Q: A phenylalanine on one of the target's helices lies where two binder loops meet. The target is an XRE family DNA-binding transcriptional regulator from Rhodobacterales: MRPDIILTPSDLAHVLKRRRKEFGVRQEELAGLFALSRFTVIAAESGEGDPKLSTVLKLVEALGLRLVAIPNVVADRLVLPDPPPPPPDHVDVDDADWEIGEGPQ

The starting binder is a nanobody, numbered sequentially along its chain: QVKLEESGGGSVQAGGSLRLSCAASGHSGIMIRMGWFRQVPGKEREGVARINIRSGSTWYADSVRDRFTISQDNAKNTVYLQMNSLKLEDTAIYYCTLVVLVVGGRYYLGRVWGQGTQVTVSS

Predicted starting complex, target first:
Amino acid sequence: MRPDIILTPSDLAHVLKRRRKEFGVRQEELAGLFALSRFTVIAAESGEGDPKLSTVLKLVEALGLRLVAIPNVVADRLVLPDPPPPPPDHVDVDDADWEIGEGPQ
Amino acid sequence: QVKLEESGGGSVQAGGSLRLSCAASGHSGIMIRMGWFRQVPGKEREGVARINIRSGSTWYADSVRDRFTISQDNAKNTVYLQMNSLKLEDTAIYYCTLVVLVVGGRYYLGRVWGQGTQVTVSS
């Protein structure tokens, strides 16, 4: 598989949201687990604005990721092995509110 | 390191029942959610059932709702999937999975997978 390249806040937002959904965790649950405000998680996943670097690093770590810096010529050739697949949860956790007993948010 | 050991798979006739077990061992975090995915060869894995460890809340795929029941025994760090009224389309490899909050010097979410167990339903 090819790595996700993050060049903009929108690229970052997409990666964070996809990774969170792969764990099946709601934005509020992620915020609570890592002592972030819900607003912070929502804003980072919106792709709007310019989150602080400290917020970006905390969210990346919380979702079991690392930032790496690699030269473009290496990045263009980089192919990651497919992990043993954690397929995404088939239920969109933002649209299914099973665990908190509330309707969709 | 957390490991998942699955058991209870096998062959059964349509309309029959099986009970899968998944035991978590090795510990370095807080268990958040356990569940089951299944995979028919050549298709993507699909979620079957999951349980939130702290609240006990459950979720089921529509295709298995009212036939499958997920439950937990927290004293044994074990989750069970009771599969009743089995159909031919339930034939798959069933994978147990765990979402854990890793705690230590750093905090982060991780997902652990079992090796899979075959369930075969025949007419």

What touches that residue?

A: The binder's CDR3 loop rests against it, target Phe23, while CDR1 reaches the neighbouring Gly24. All structures and binding effects here are computed, not measured. Each step is compared with the baseline, the best design so far.

Q: In CDR3, Tyr108 packs against target Ala62 and Gly64. Leu109 contacts target Phe23 and Phe34 and forms a backbone hydrogen bond with Ala62. With arginine in place of Tyr108 and threonine in place of Leu109, would predicted binding stay the same?

A: No, it would fall sharply, and no reliable pose emerges. Both replacements are more polar, which may spoil the packing, but their effects cannot be separated.

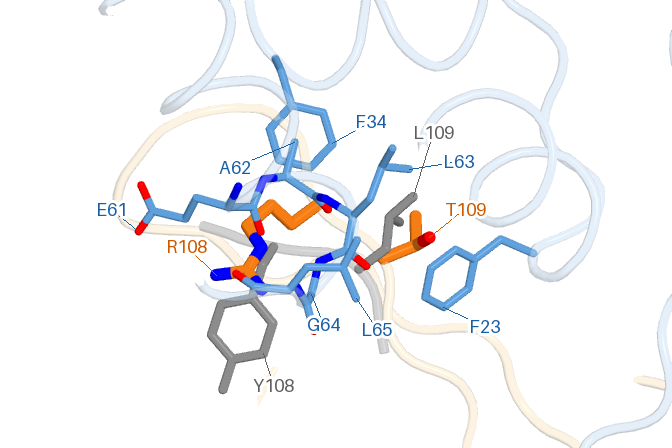
Arg108 and Thr109 laid onto the earlier pose near target Phe23, Phe34 and Ala62, with old side chains gray, new ones orange and target residues blue. Each close-up shows one of several predicted models, with close polar atoms joined by dashes; the discussion ignores those that don't recur across predictions.

Q: Neighbouring Gly110 only grazes target Phe23. Is a variant with isoleucine in place of Leu109 and tyrosine in place of Gly110 a stronger binder?

A: No, it is predicted to be far weaker, with no dependable pose. Altered branching or added bulk could be responsible.

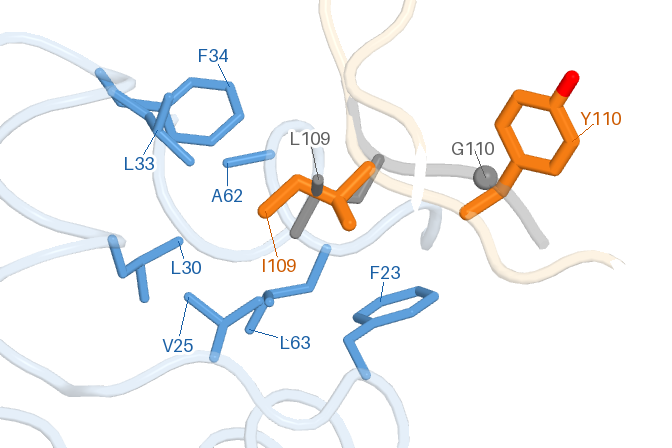
Isoleucine at 109 and tyrosine at 110, with target Phe23, Phe34 and Ala62.

Q: Does alanine in place of Gly110, on its own, compromise recognition?

A: No, predicted recognition improves, and Ala110 enters the baseline. It still only brushes Phe23, and binder Arg111 loses a hydrogen bond to that residue's backbone, so contacts don't explain the gain. Alanine may steady the loop, being less flexible than glycine.

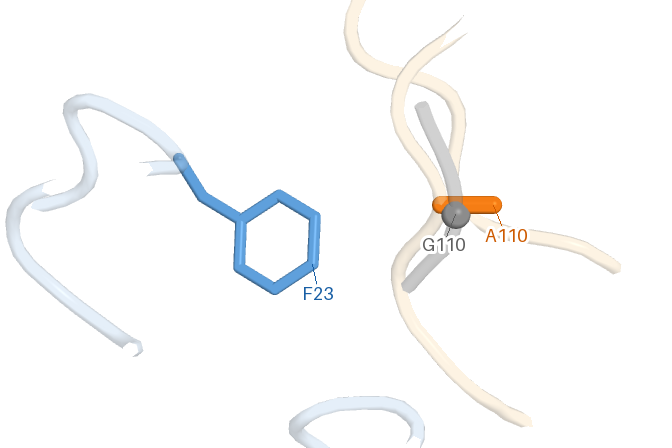
Alanine in place of Gly110, beside target Phe23.

Q: Leu101, also in CDR3, rests on target Phe34. Does isoleucine in place of Leu101 hurt binding?

A: No, predicted binding is essentially unchanged, so the baseline keeps leucine. Isoleucine packs against target Leu33 instead, apparently trading one hydrophobic contact for another.

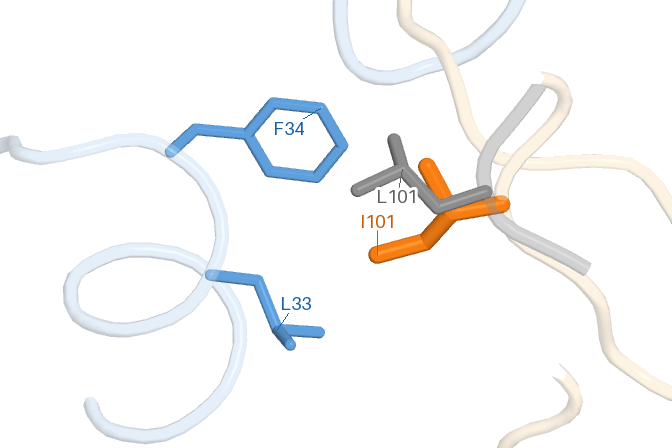
Isoleucine in place of Leu101, with target Leu33 and Phe34.

Q: Thr58 in CDR2 lightly touches target Glu99 and Ile100. Is alanine in place of Thr58, with aspartate in place of Tyr108 over target Ala62 and Gly64, an upgrade?

A: No, it is a large predicted downgrade, without a trustworthy pose. Aspartate removes the ring and brings negative charge near target Glu61, a plausible cause, though the alanine may contribute.

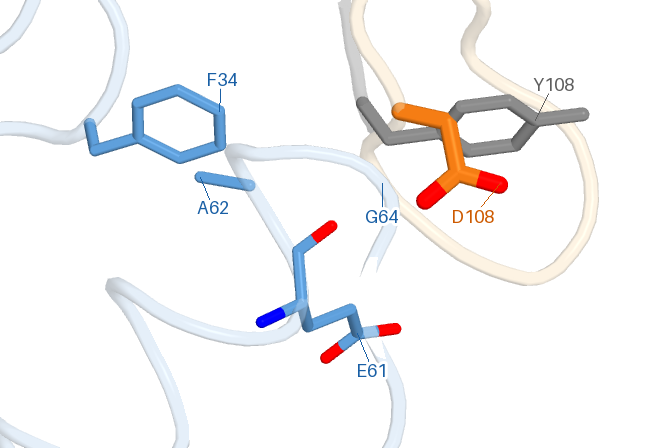
Aspartate in place of Tyr108, with target Glu61, Ala62 and Gly64.

Q: How does phenylalanine in place of Leu109, against the target's two phenylalanines, alter recognition?

A: Predicted recognition worsens greatly, and the binder finds no convincing placement. The ring is hydrophobic but probably too large for the space.

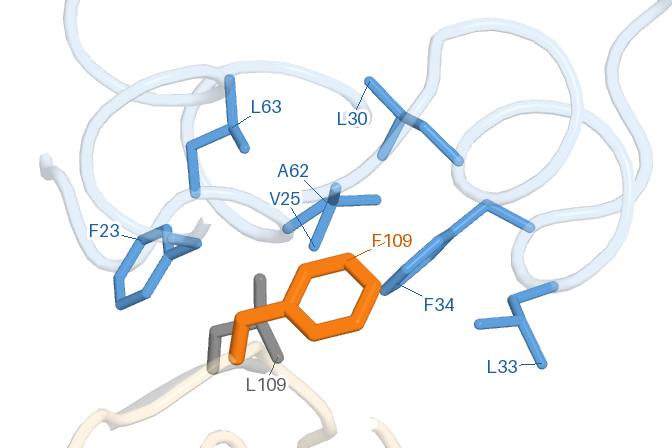
Phenylalanine in place of Leu109, among target Phe23, Leu30, Phe34 and Ala62.

Q: If leucine in place of Tyr108 were the only difference from the baseline, would binding remain the same?

A: No, it is expected to drop steeply, again with no reliable pose. Hydrophobicity alone seems insufficient: tyrosine's flat ring may suit the shallow surface at target Ala62 and Gly64.

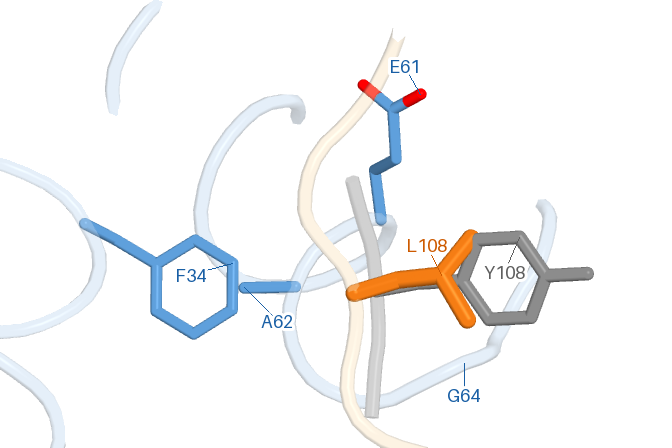
Leucine in place of Tyr108, near target Ala62 and Gly64.

Q: Is the variant with only isoleucine in place of Leu109 a stronger binder?

A: No, it is predicted to be weaker. Isoleucine keeps leucine's contacts and adds target Val25, but the pose shifts. Binder Ile32 loses target Leu33, and binder Arg45 loses target Pro85. Branching nearer the backbone may change how the whole nanobody sits.

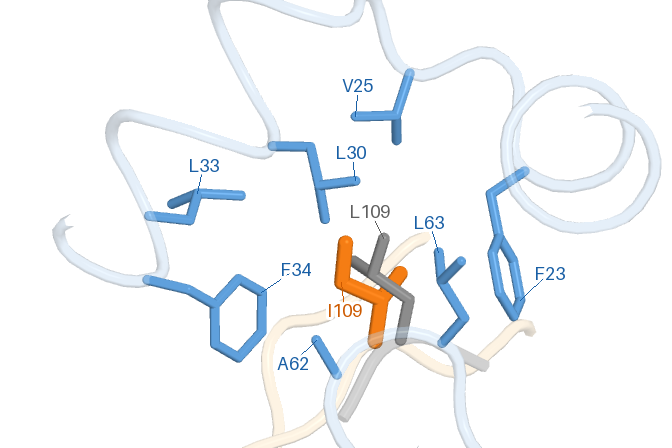
Isoleucine in place of Leu109, with target Phe23, Val25 and Phe34.

Q: Ile32 in CDR1 packs against target Leu33, and Ala110 skims target Phe23. Does tyrosine in place of Ile32, with methionine in place of Ala110, compromise recognition?

A: Yes, predicted recognition suffers. The pose moves, and tyrosine contacts target Val25 and hydrogen-bonds to target Glu29, while methionine gains no real contact. Either larger side chain could be disturbing the fit.

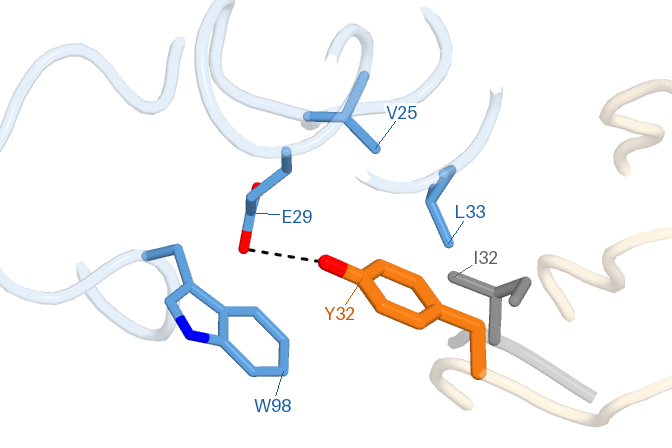
Tyrosine in place of Ile32, with target Val25, Glu29 and Leu33.

Q: Tyr107 in CDR3 lies against target Phe34. Does asparagine in place of Tyr107 hurt binding?

A: No, it is predicted to help, and Asn107 joins the baseline. The pose shifts, leaving asparagine in faint contact with target Phe34, Glu61 and Ala62. That offers little explanation, though a smaller residue may let the loop settle better.

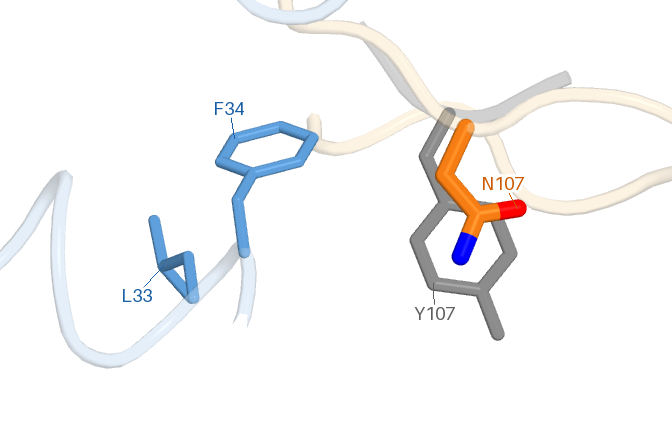
Asparagine in place of Tyr107, near target Leu33 and Phe34.

Q: Is alanine in place of Leu101, which packs on target Phe34, an upgrade?

A: No, it is a major predicted downgrade. In a shifted pose, alanine touches target Leu33. Binder Asn107 gains packing on Phe34 and a backbone hydrogen bond to target Glu61, and binder Arg111 regains its bond to target Phe23. These apparently cannot replace a leucine-sized side chain.

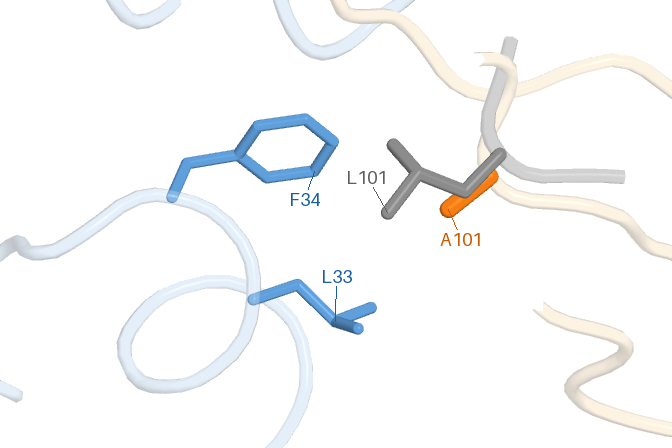
Alanine in place of Leu101, with target Leu33 and Phe34.

Q: How does glycine in place of Ala110, restoring the original residue beside target Phe23, alter recognition?

A: Predicted recognition worsens. Glycine still scarcely meets Phe23, the pose moves, and binder Arg33 gains a salt bridge to target Glu99. The result fits the idea that alanine steadies the loop.

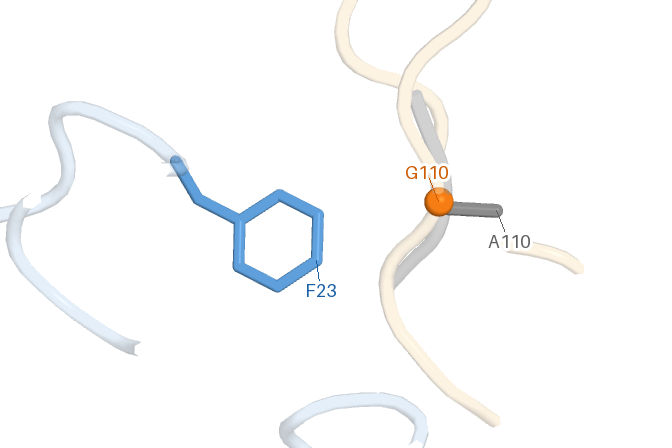
Glycine in place of Ala110, beside target Phe23.

Q: With tryptophan in place of Leu109, against target Phe23 and Phe34, would binding remain the same?

A: No, predicted binding falls drastically, with no credible pose. Like phenylalanine, tryptophan probably overfills the space.

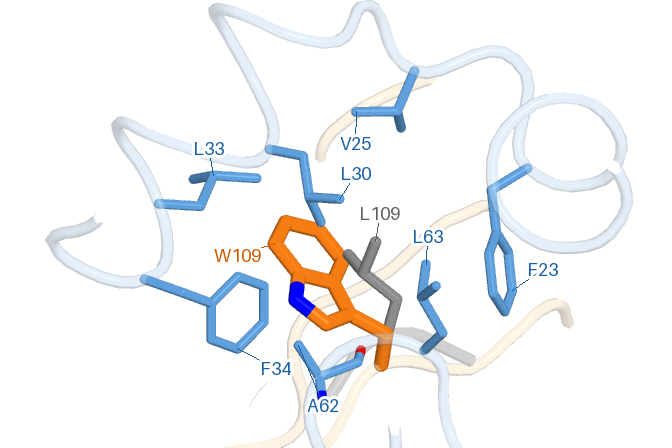
Tryptophan at 109 laid onto the earlier pose, among target Phe23, Leu30 and Phe34.

Q: Leu101 packs against target Phe34, which Asn107 only brushes. Is a variant with tryptophan in place of Leu101 and methionine in place of Asn107 a stronger binder?

A: No, it is expected to be weaker. Both new residues contact Phe34, tryptophan also reaches target Leu33, and the pose shifts. Crowding is plausible, but neither substitution can be singled out.

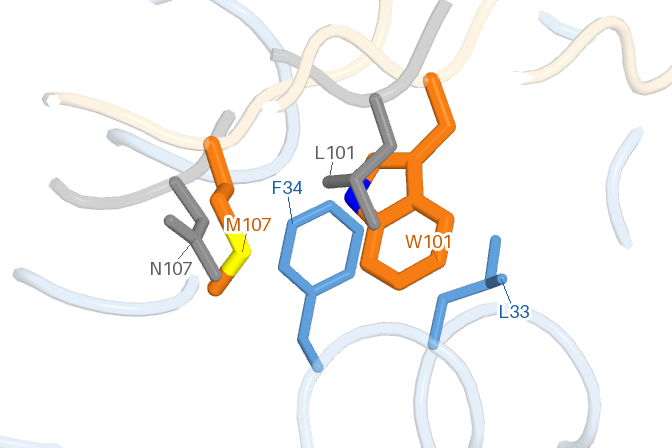
Tryptophan at 101 and methionine at 107, with target Leu33 and Phe34.

Q: Arg33 in CDR1 forms a salt bridge with target Glu29 and a hydrogen bond to the backbone of target Gly24. Does threonine in place of Arg33 compromise recognition?

A: Yes, predicted recognition is compromised. Threonine makes neither bond and only grazes Phe23 and Gly24, probably lacking the reach. Binder Asn52 gains a hydrogen bond to Glu29, which apparently does not compensate.

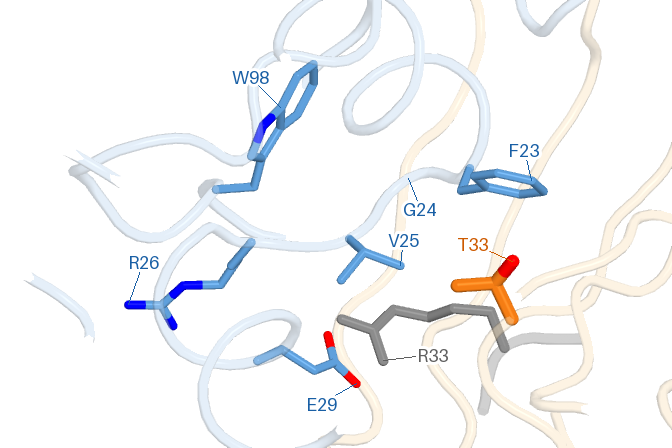
Threonine in place of Arg33, with target Phe23, Gly24 and Glu29.

Q: Does tyrosine in place of Ala110, at the edge of target Phe23, hurt binding?

A: Yes, it is predicted to hurt. Even this large ring hardly touches Phe23, so it seems to add bulk without useful packing.

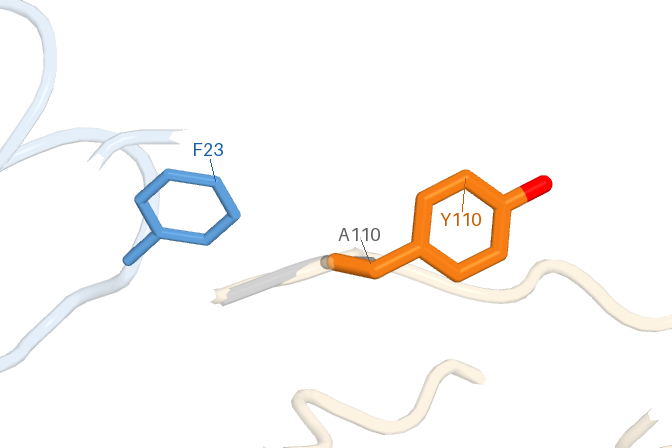
Tyrosine in place of Ala110, beside target Phe23.

Q: Arg111 in CDR3 hydrogen-bonds to the backbone of target Glu22. Is asparagine in place of Arg111 an upgrade?

A: No, it is a predicted downgrade. Asparagine keeps that bond and packs against target Phe23 and Pro87. Binder Arg33 gains a bond to Phe23's backbone, while binder Arg45 and Thr97 meet target Pro88 and Pro87, respectively. The contacts don't account for the loss, though positive charge may be useful near Glu22.

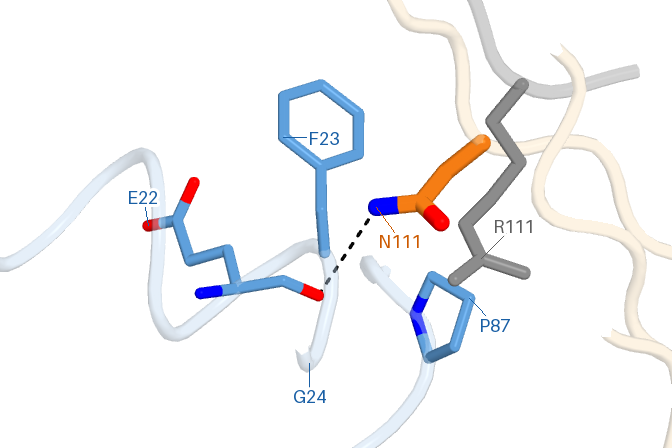
Asparagine in place of Arg111, with target Glu22, Phe23 and Pro87.

Q: Arg33 bonds to target Gly24 and Glu29, while Ser55 in CDR2 has no stable target contact. How does asparagine in place of Arg33, with aspartate in place of Ser55, alter recognition?

A: Predicted recognition improves, and both enter the baseline. Asn33 hydrogen-bonds to the backbone of target Phe23 and Gly24, and Asp55 forms a salt bridge with target Arg26. Binder Asn52 picks up Glu29, as it does in the threonine variant. The backbone bonds and the new charge pair may both help, but neither substitution is tested alone.

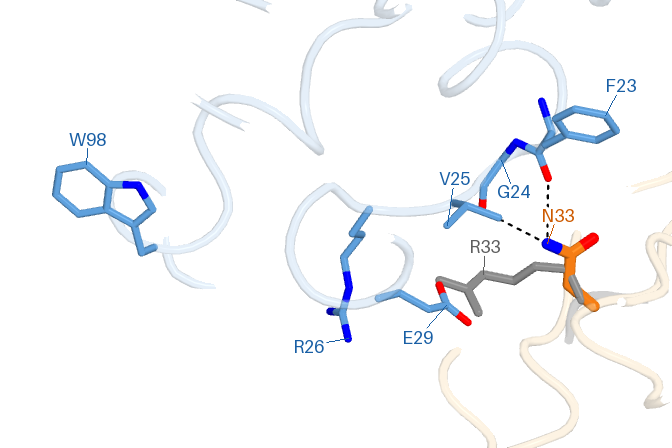
Asparagine in place of Arg33, with target Phe23, Gly24, Arg26 and Glu29.

Q: Which design is best overall?

A: The one carrying Asn33, Asp55, Asn107 and Ala110, which is predicted to bind far better than the start and has a confidently modelled interface: QVKLEESGGGSVQAGGSLRLSCAASGHSGIMINMGWFRQVPGKEREGVARINIRDGSTWYADSVRDRFTISQDNAKNTVYLQMNSLKLEDTAIYYCTLVVLVVGGRNYLARVWGQGTQVTVSS

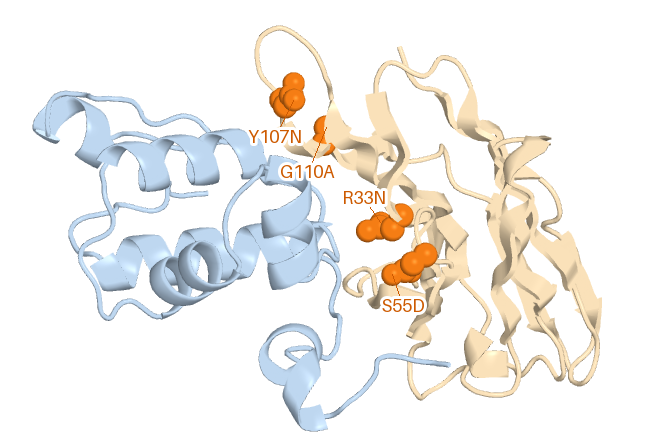
The final complex, with the target pale blue, the binder pale orange and side chains that differ from the start as orange spheres.

Q: What does this target want from a binder?

A: The predictions favor a closely fitted hydrophobic core in CDR3. Leu109 sits against target Phe23 and Phe34, with its backbone bonded to Ala62, and Tyr108 covers target Ala62 and Gly64. No tested replacement matches either. Position 101 needs a medium-sized aliphatic residue, leucine or isoleucine, for target Leu33 or Phe34. Alanine suits 110, and asparagine outperforms tyrosine at 107.

Around that core, they favor matched polar groups: Asn33 for the backbone of target Phe23 and Gly24, together with Asp55 for target Arg26, and Arg111 by target Glu22. The final model also pairs binder Asn52 with target Glu29, Arg106 with Glu61 and Arg50 with Asp89, while framework Phe37 and Arg45 rest on the target's proline-rich stretch.

The predictions argue against aromatic rings or isoleucine at 109, losing the ring at 108, alanine at 101, threonine at 33, and glycine or bulk at 110. Extra contacts alone are a poor guide, since several variants gain them and are still predicted to bind more weakly.